# Designing a minibinder against a TetR family regulator

The target was a TetR family transcriptional regulator from Gammaproteobacteria, possibly a single domain of it.

Target sequence: MTTQSQESRRIVASLAHRVGPNADSARIAQALATTLQDMDAALAPIIGNQGVVALYRRSLHLCTARHPQFAATCASVPASMDVLALGSVLVEQSDADALLFSEVMLTIFYELLTTLIGPSLTARLLRDVWGPSLSDTPSQEISP

Its site was largely helical, with a hydrophobic surface of leucines and isoleucines bordered by arginines. The binder had 63 residues and presented two helices and an N-terminal loop.

Starting binder: SSPFDELYSEREERLWRAFERIVRRARREAEEAERRGEIDGREEKIEMMRRIVRVEFRRFMAQ

Backbone model:
Amino acid sequence: MTTQSQESRRIVASLAHRVGPNADSARIAQALATTLQDMDAALAPIIGNQGVVALYRRSLHLCTARHPQFAATCASVPASMDVLALGSVLVEQSDADALLFSEVMLTIFYELLTTLIGPSLTARLLRDVWGPSLSDTPSQEISP
Amino acid sequence: SSPFDELYSEREERLWRAFERIVRRARREAEEAERRGEIDGREEKIEMMRRIVRVEFRRFMAQ
Repeated sequence: MTTQSQESRRIVASLAHRVGPNADSARIAQALATTLQDMDAALAPIIGNQGVVALYRRSLHLCTARHPQFAATCASVPASMDVLALGSVLVEQSDADALLFSEVMLTIFYELLTTLIGPSLTARLLRDVWGPSLSDTPSQEISP
Repeated sequence: SSPFDELYSEREERLWRAFERIVRRARREAEEAERRGEIDGREEKIEMMRRIVRVEFRRFMAQ
């Protein structure tokens, strides 16, 4: 059992909570943008604004490597971490593709951060990003 | 190759590798300092890492 597979489920659950049922691509794009902004706020004090941009750009790169169907989507996103521009690209996608892209992006971002700083610190720093959806669940698997 | 591969240049790859090196080093130094008793607890470890990463990454970006 790995911490990343459990955290991947939490990432997906948190995104699902933010988008709500029957969300369209616009709602999904907004939820992704909000989540990325929260991640930036949590991480920039530690790794710097440019560090968060590096994670973001690497996540986009690996997203296209794993899911080539998103290559055009990722190529439209500017080099800066402009979450509104990313959102504008996503609203052009089907609801299913916007959701899949968002889940993959966040999962890869989390995986990259975990390789850099380890699972315990990653979980601690991003605890509030997953926020109400995860705090409402009595998860005993989250390490103290 | 895809249009995104053209945009994710060798420069972007070098940036990532430098960032990865710097963060891993900062983590190692903070863990060693904690083991030696020079810092105590997660918050002091985070602050030490923050300082190292900020200085070293800014230096790398200035090159």

Nothing here was made or assayed: all structures and binding effects were predictions. Each design was built from and compared with the working design, the best so far.

## Glu43Asp

Glu43Asp left computed binding about level. The shorter acid, in the binder's second helix, kept the salt bridge to target Arg124, suggesting that either length could reach, although binder Arg42 lost touch with target Leu121. The mutation was not kept.

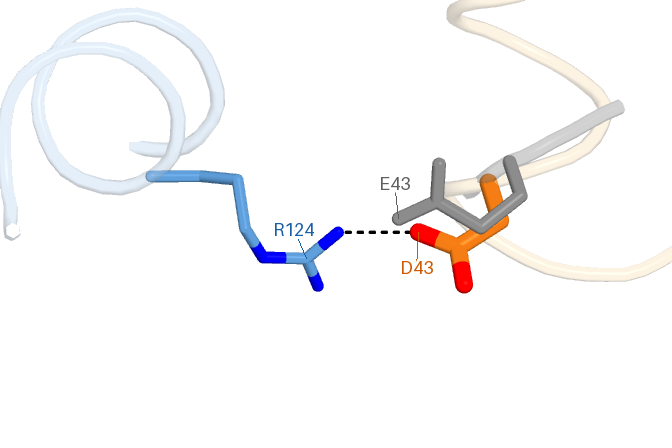
Glu43Asp beside target Arg124, with the old side chain gray, the new one orange and target residues blue. These views use one predicted model apiece and draw its polar contacts as dashes; the discussion ignores those that don't recur across predictions.

## Pro3Trp and Tyr8Leu

The predicted effect of the loop mutations Pro3Trp and Tyr8Leu was negative. Unlike the proline, Trp3 engaged target Leu60, Val77 and Ala79, hydrogen-bonding to the Val77 backbone. However, Leu8 gave up the tyrosine's contact with target Arg57 and only grazed His61, while binder Arg42 left target Leu121. The losses may have outweighed the gains, and both mutations were dropped.

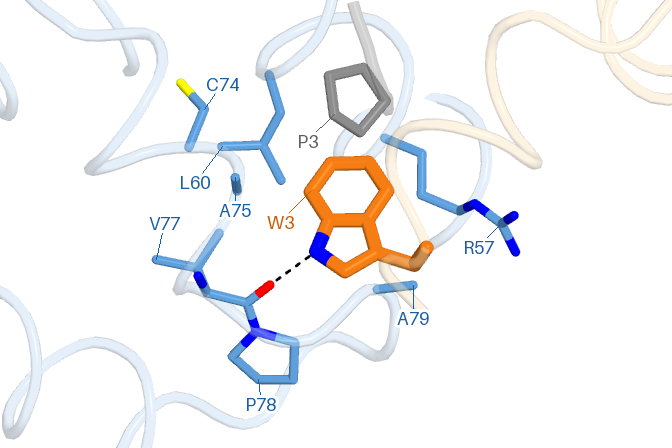
Pro3Trp near target Leu60, Val77 and Ala79, with the old binder overlaid on the new pose.

## Tyr8Glu

Computed binding went down with Tyr8Glu. The tyrosine had rested against target Arg57, and the glutamate formed a salt bridge with it instead. An exposed ion pair, which competes with water, was perhaps worth less than the ring's broad contact. Tyr8 stayed.

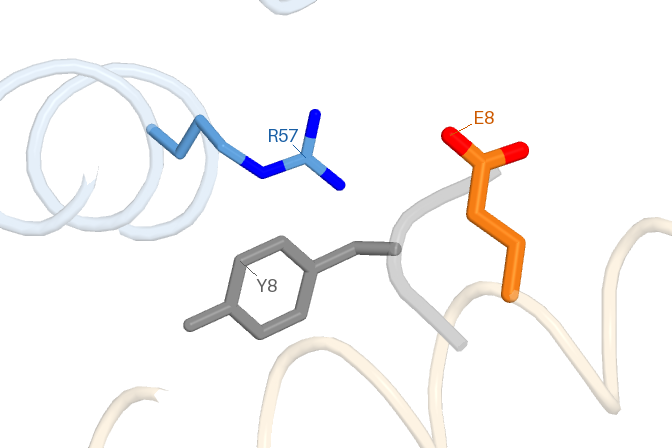
Tyr8Glu beside target Arg57, with the old binder overlaid on the new pose.

## Val23Lys and Glu43His

Together, Val23Lys and Glu43His had a strongly negative predicted effect. The binder could no longer be placed reliably, so its new contacts were unknown. Val23, in the first helix, had touched target Leu116, and Glu43 had paired with target Arg124. Putting charge on a hydrophobic surface or removing the acid could each have hurt. Neither was retained.

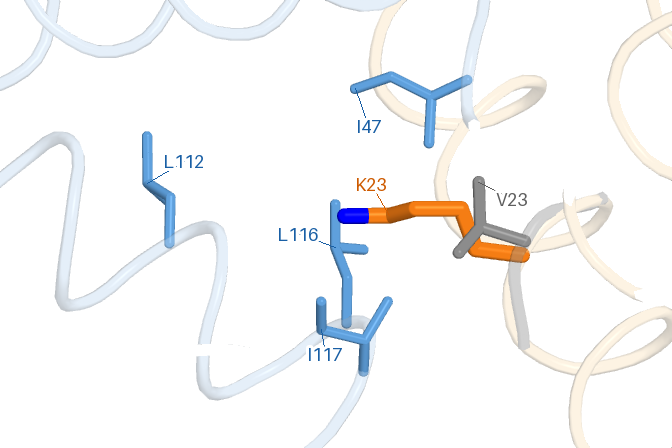
Val23Lys near target Ile47, Leu112, Leu116 and Ile117, with the variant overlaid on the earlier pose.

## Tyr8Asp and Arg27Phe

Tyr8Asp with Arg27Phe made little difference to computed binding. Asp8 lost the contact with target Arg57. In the first helix, Phe27 kept the arginine's contact with target Ile117 and added Leu121, while binder Arg24 gained target Leu116. Better hydrophobic coverage may have offset the missing tyrosine. The working design was unchanged.

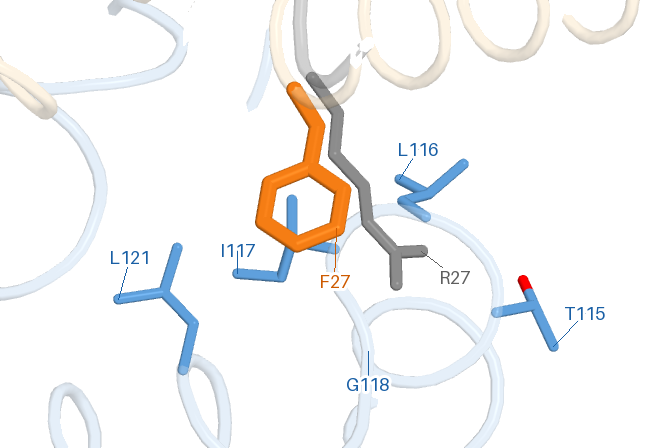
Arg27Phe near target Ile117 and Leu121.

## Arg50Trp

Arg50Trp sent computed binding sharply down. From the second helix, the arginine had lain against target Pro45 and Ile46. The tryptophan left Pro45 and spread over target Ile46, Ile47, Ile117, Leu121 and Leu125, while binder Arg42 lost target Leu121. The rigid ring may have crowded the interface, though the contacts alone did not explain so large a fall. Arg50 remained.

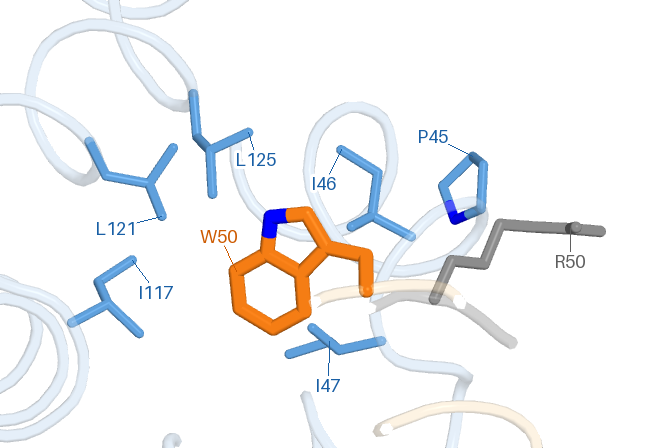
Arg50Trp among target Pro45, Ile46, Ile47, Ile117, Leu121 and Leu125.

## Arg27His

For Arg27His, the predicted effect was positive. Histidine preserved the contact with target Ile117 and added a hydrogen bond to its backbone. Binder Arg24 also gained target Leu116, though binder Arg42 lost target Leu121. A compact polar ring plausibly suited this spot, where a backbone group lay beside a hydrophobic side chain. His27 entered the working design.

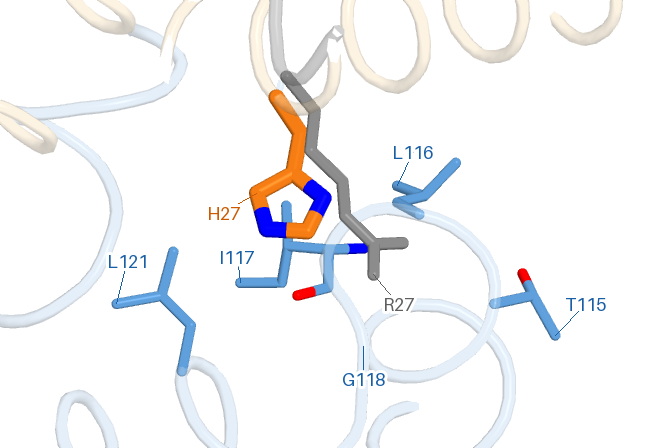
Arg27His beside target Leu116, Ile117 and Gly118.

## Leu7Ile, Ile46Phe and Met49Tyr

Computed binding went far down with Leu7Ile, Ile46Phe and Met49Tyr. In the loop, Ile7 traded a faint contact with target Arg57 for one with Ala75. In the second helix, Phe46 added target Leu121 to its existing partners, Ile46 and Leu125, and Tyr49 met target Ile117 and Leu121 as methionine had. Binder Arg24 and His27 lost their hydrogen bonds to the target backbone, suggesting that the larger rings displaced the first helix. All three were discarded.

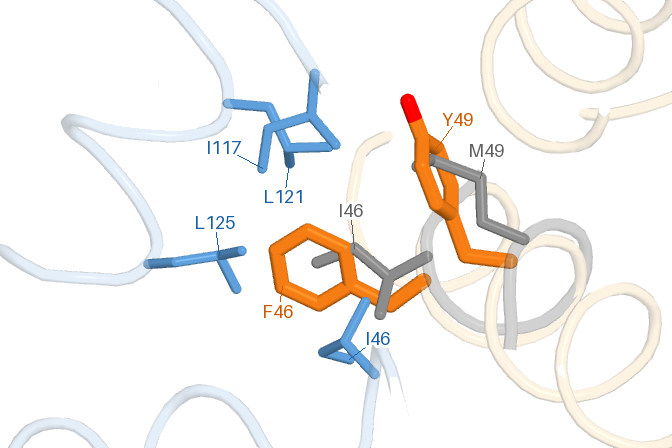
Ile46Phe and Met49Tyr against target Ile46, Ile117, Leu121 and Leu125.

## Glu13Gln and His27Tyr

Glu13Gln and His27Tyr lowered computed binding. Neutralizing position 13, in the first helix, removed its salt bridge to target Arg58. Tyr27 kept both the packing and the hydrogen bond with target Ile117 and reached Leu121, while binder Phe19 gained target Leu55. The lost ion pair was the likelier cost, but it was not isolated. Neither mutation was carried forward.

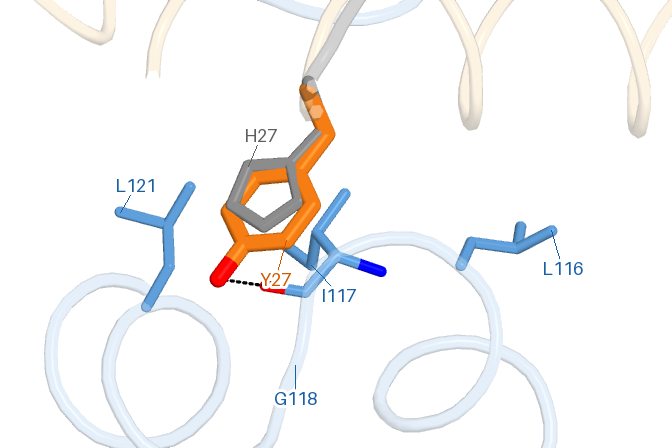
His27Tyr near target Ile117 and Leu121.

## Pro3Gln and Leu7Tyr

The predicted effect of Pro3Gln with Leu7Tyr was roughly neutral. Gln3 lost the proline's marginal contact with target Ala75. Where leucine had only brushed target Arg57, Tyr7 made a backbone hydrogen bond to it and settled against Leu60, Cys74 and Ala75. Binder Glu12 also reached target Arg57. Why these additions brought no gain was unclear, and the pair was set aside.

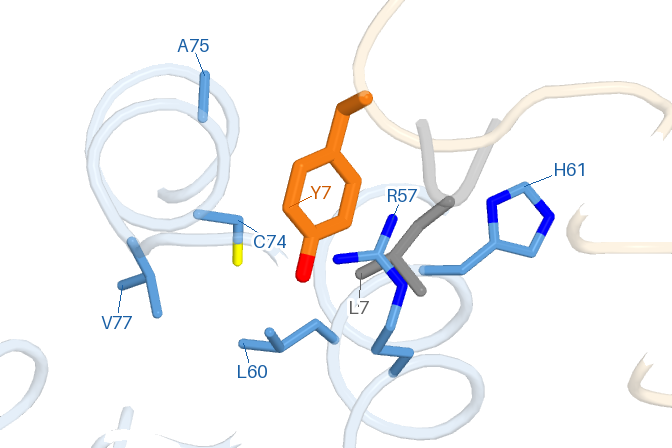
Leu7Tyr near target Arg57, Leu60, Cys74 and Ala75, with the old binder overlaid on the new pose.

## Arg24Leu and Arg42His

Computed binding went up with Arg24Leu and Arg42His. Leu24 surrendered a hydrogen bond to the backbone of target Thr115 but stayed against Leu116. In the second helix, Arg42 had held a positive charge near target Arg124. His42 instead nestled against Arg124 and Leu121 and hydrogen-bonded to Ser120, though binder Met49 lost target Leu121. Relief of repulsion probably helped, but the credit could not be divided. Both joined the working design.

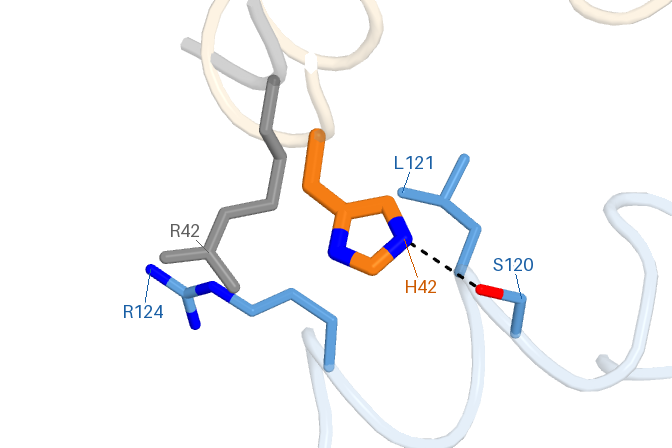
Arg42His beside target Ser120, Leu121 and Arg124.

## Leu7Phe, Ile46Leu and Met61Leu

Leu7Phe, Ile46Leu and Met61Leu had a positive predicted effect. Phe7 extended the leucine's contact with target Ala75 to Arg57, Leu60, His61 and Cys74, adding a backbone hydrogen bond to Arg57. Binder Leu46 kept the same target partners, Ile46, Leu121 and Leu125. Near the binder's C-terminus, Leu61 met target Gln50, where methionine had made no lasting contact. Phe7 may have anchored the loop, but similar contacts from Tyr7 had brought no gain, so the other mutations could have mattered. All three were adopted.

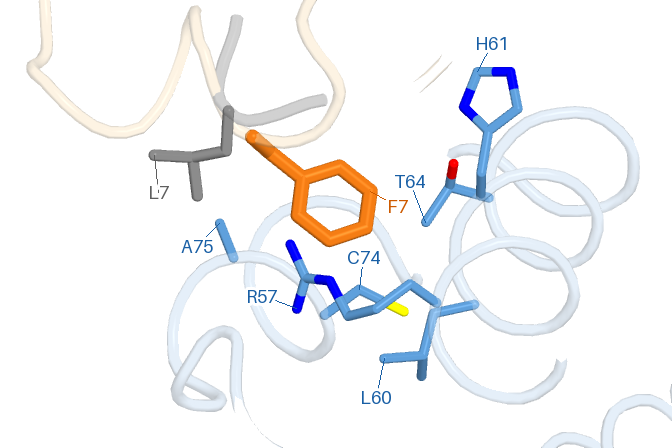
Leu7Phe among target Arg57, Leu60, His61, Cys74 and Ala75.

## Trp16Tyr, Glu20Trp and Leu24His

With Trp16Tyr, Glu20Trp and Leu24His, all in the first helix, computed binding went down steeply. Tyr16 held target Ala54 and Arg58 but lost the tryptophan's reach to Leu55 and Leu112. Trp20 touched only target Leu116, as glutamate had, and His24 merely skimmed Thr115 and Leu116. Binder Val23 gained target Ile47, but binder Phe57 and Leu61 lost target Gly51 and Gln50, respectively. Thinner coverage of the target's leucines was a likely cause. None was kept.

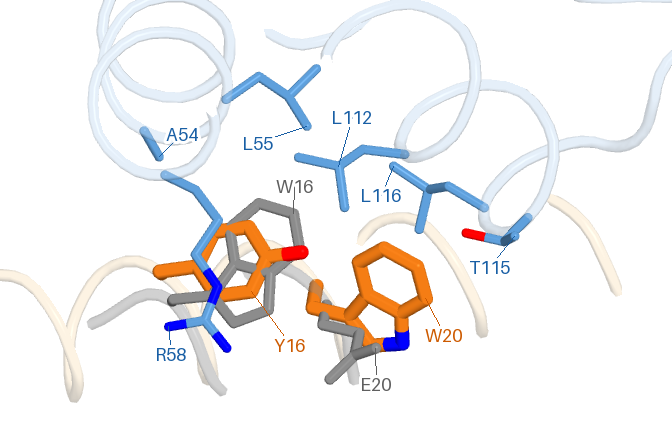
Trp16Tyr and Glu20Trp near target Ala54, Leu55, Arg58, Leu112 and Leu116.

## Phe7Trp, Trp16Arg and Phe19Tyr

The predicted effect was strongly negative for Phe7Trp, Trp16Arg and Phe19Tyr. No dependable binding arrangement emerged. Arg16 would have brought positive charge toward target Arg58 and the leucines that tryptophan had covered. Tyr19 would have added a hydroxyl where phenylalanine lay against target Ile47, Gly51, Ala54, Leu55 and Leu116, and Trp7 might have overfilled the space by target Leu60. Any could have contributed, and the working design stood.

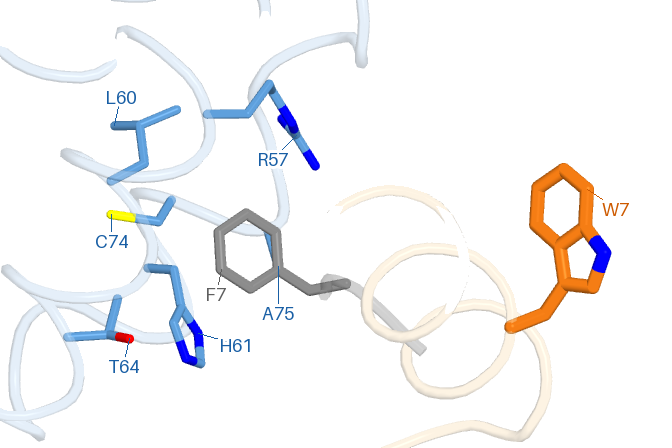
Phe7Trp near target Arg57, Leu60, His61 and Cys74, with the variant overlaid on the earlier pose.

## Leu24Arg, His27Arg and His42Glu

Leu24Arg, His27Arg and His42Glu brought computed binding down. Arg24 exchanged contact with target Leu116 for a hydrogen bond to the Thr115 backbone. Arg27 matched histidine's interactions with target Ile117, so that hydrogen bond alone probably did not explain histidine's earlier advantage. Glu42 kept target Ser120 and Leu121 but lost Arg124, forming no salt bridge despite its charge. Binder Phe19 also left target Leu55. Reduced packing may have been responsible, and the mutations were dropped.

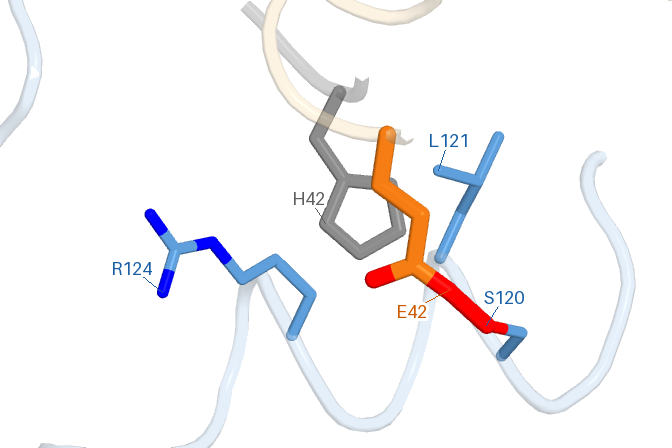
His42Glu beside target Ser120, Leu121 and Arg124.

## Tyr8Pro, Glu43Asp and Arg50Asn

Combining Tyr8Pro, Glu43Asp and Arg50Asn had a negative predicted effect. Pro8 retained target His61 but lost Arg57 and Arg58. The loop rearranged: binder Phe7 left target Arg57 and Leu60 for Arg58, to which binder Phe4 and Glu6 made backbone hydrogen bonds. Asn50 kept target Ile46 but lost Pro45. Asp43 still paired with target Arg124 and had been neutral alone, making the other two the likelier causes. None was adopted.

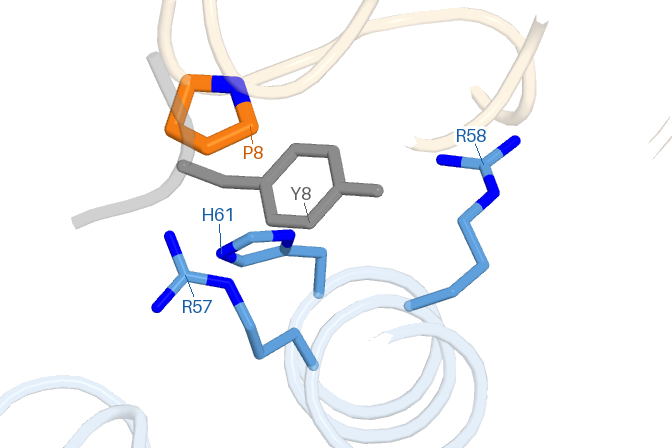
Tyr8Pro near target Arg57, Arg58 and His61.

## What this target wants

The best design carried Leu7Phe, Arg24Leu, Arg27His, Arg42His, Ile46Leu and Met61Leu. Its computed binding was far above the starting binder's, and its interface was predicted with confidence.

Best binder: SSPFDEFYSEREERLWRAFERIVLRAHREAEEAERRGEIDGHEEKLEMMRRIVRVEFRRFLAQ

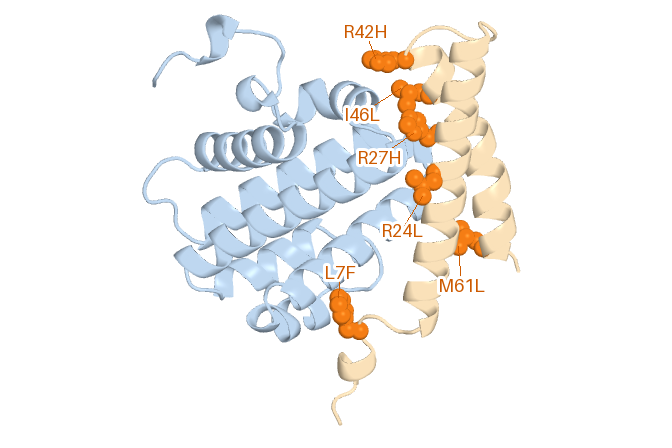
The whole complex, with the target pale blue, the binder pale orange and side chains that differ from the start as orange spheres.

The predictions favored a hydrophobic center. Binder Trp16 and Phe19 covered the surface around target Ala54 and Leu55, with binder Val23 and Leu24 against target Leu116. The second helix supplied flexible or aliphatic side chains: Leu46, Met49, Arg50 and Val53 along target Pro45, Ile46, Ile47, Ile117 and Leu121. Binder Phe57 and Leu61 covered target Gln50, and the loop's aromatic Phe7 and Tyr8 engaged target Arg57 and His61.

Around that center, the predictions favored acids at binder positions 12, 13 and 43, facing target Arg57, Arg58 and Arg124, and compact histidines at binder positions 27 and 42. Only His27 improved computed binding in isolation; the other gains came in groups.

The predictions argued against tryptophan at binder position 50 and against trading Tyr8 for a salt bridge. Less certainly, since these mutations came in combinations, they disfavored rings at binder positions 46 and 49, a smaller ring at 16, and positive charge at 16, 23 or 42.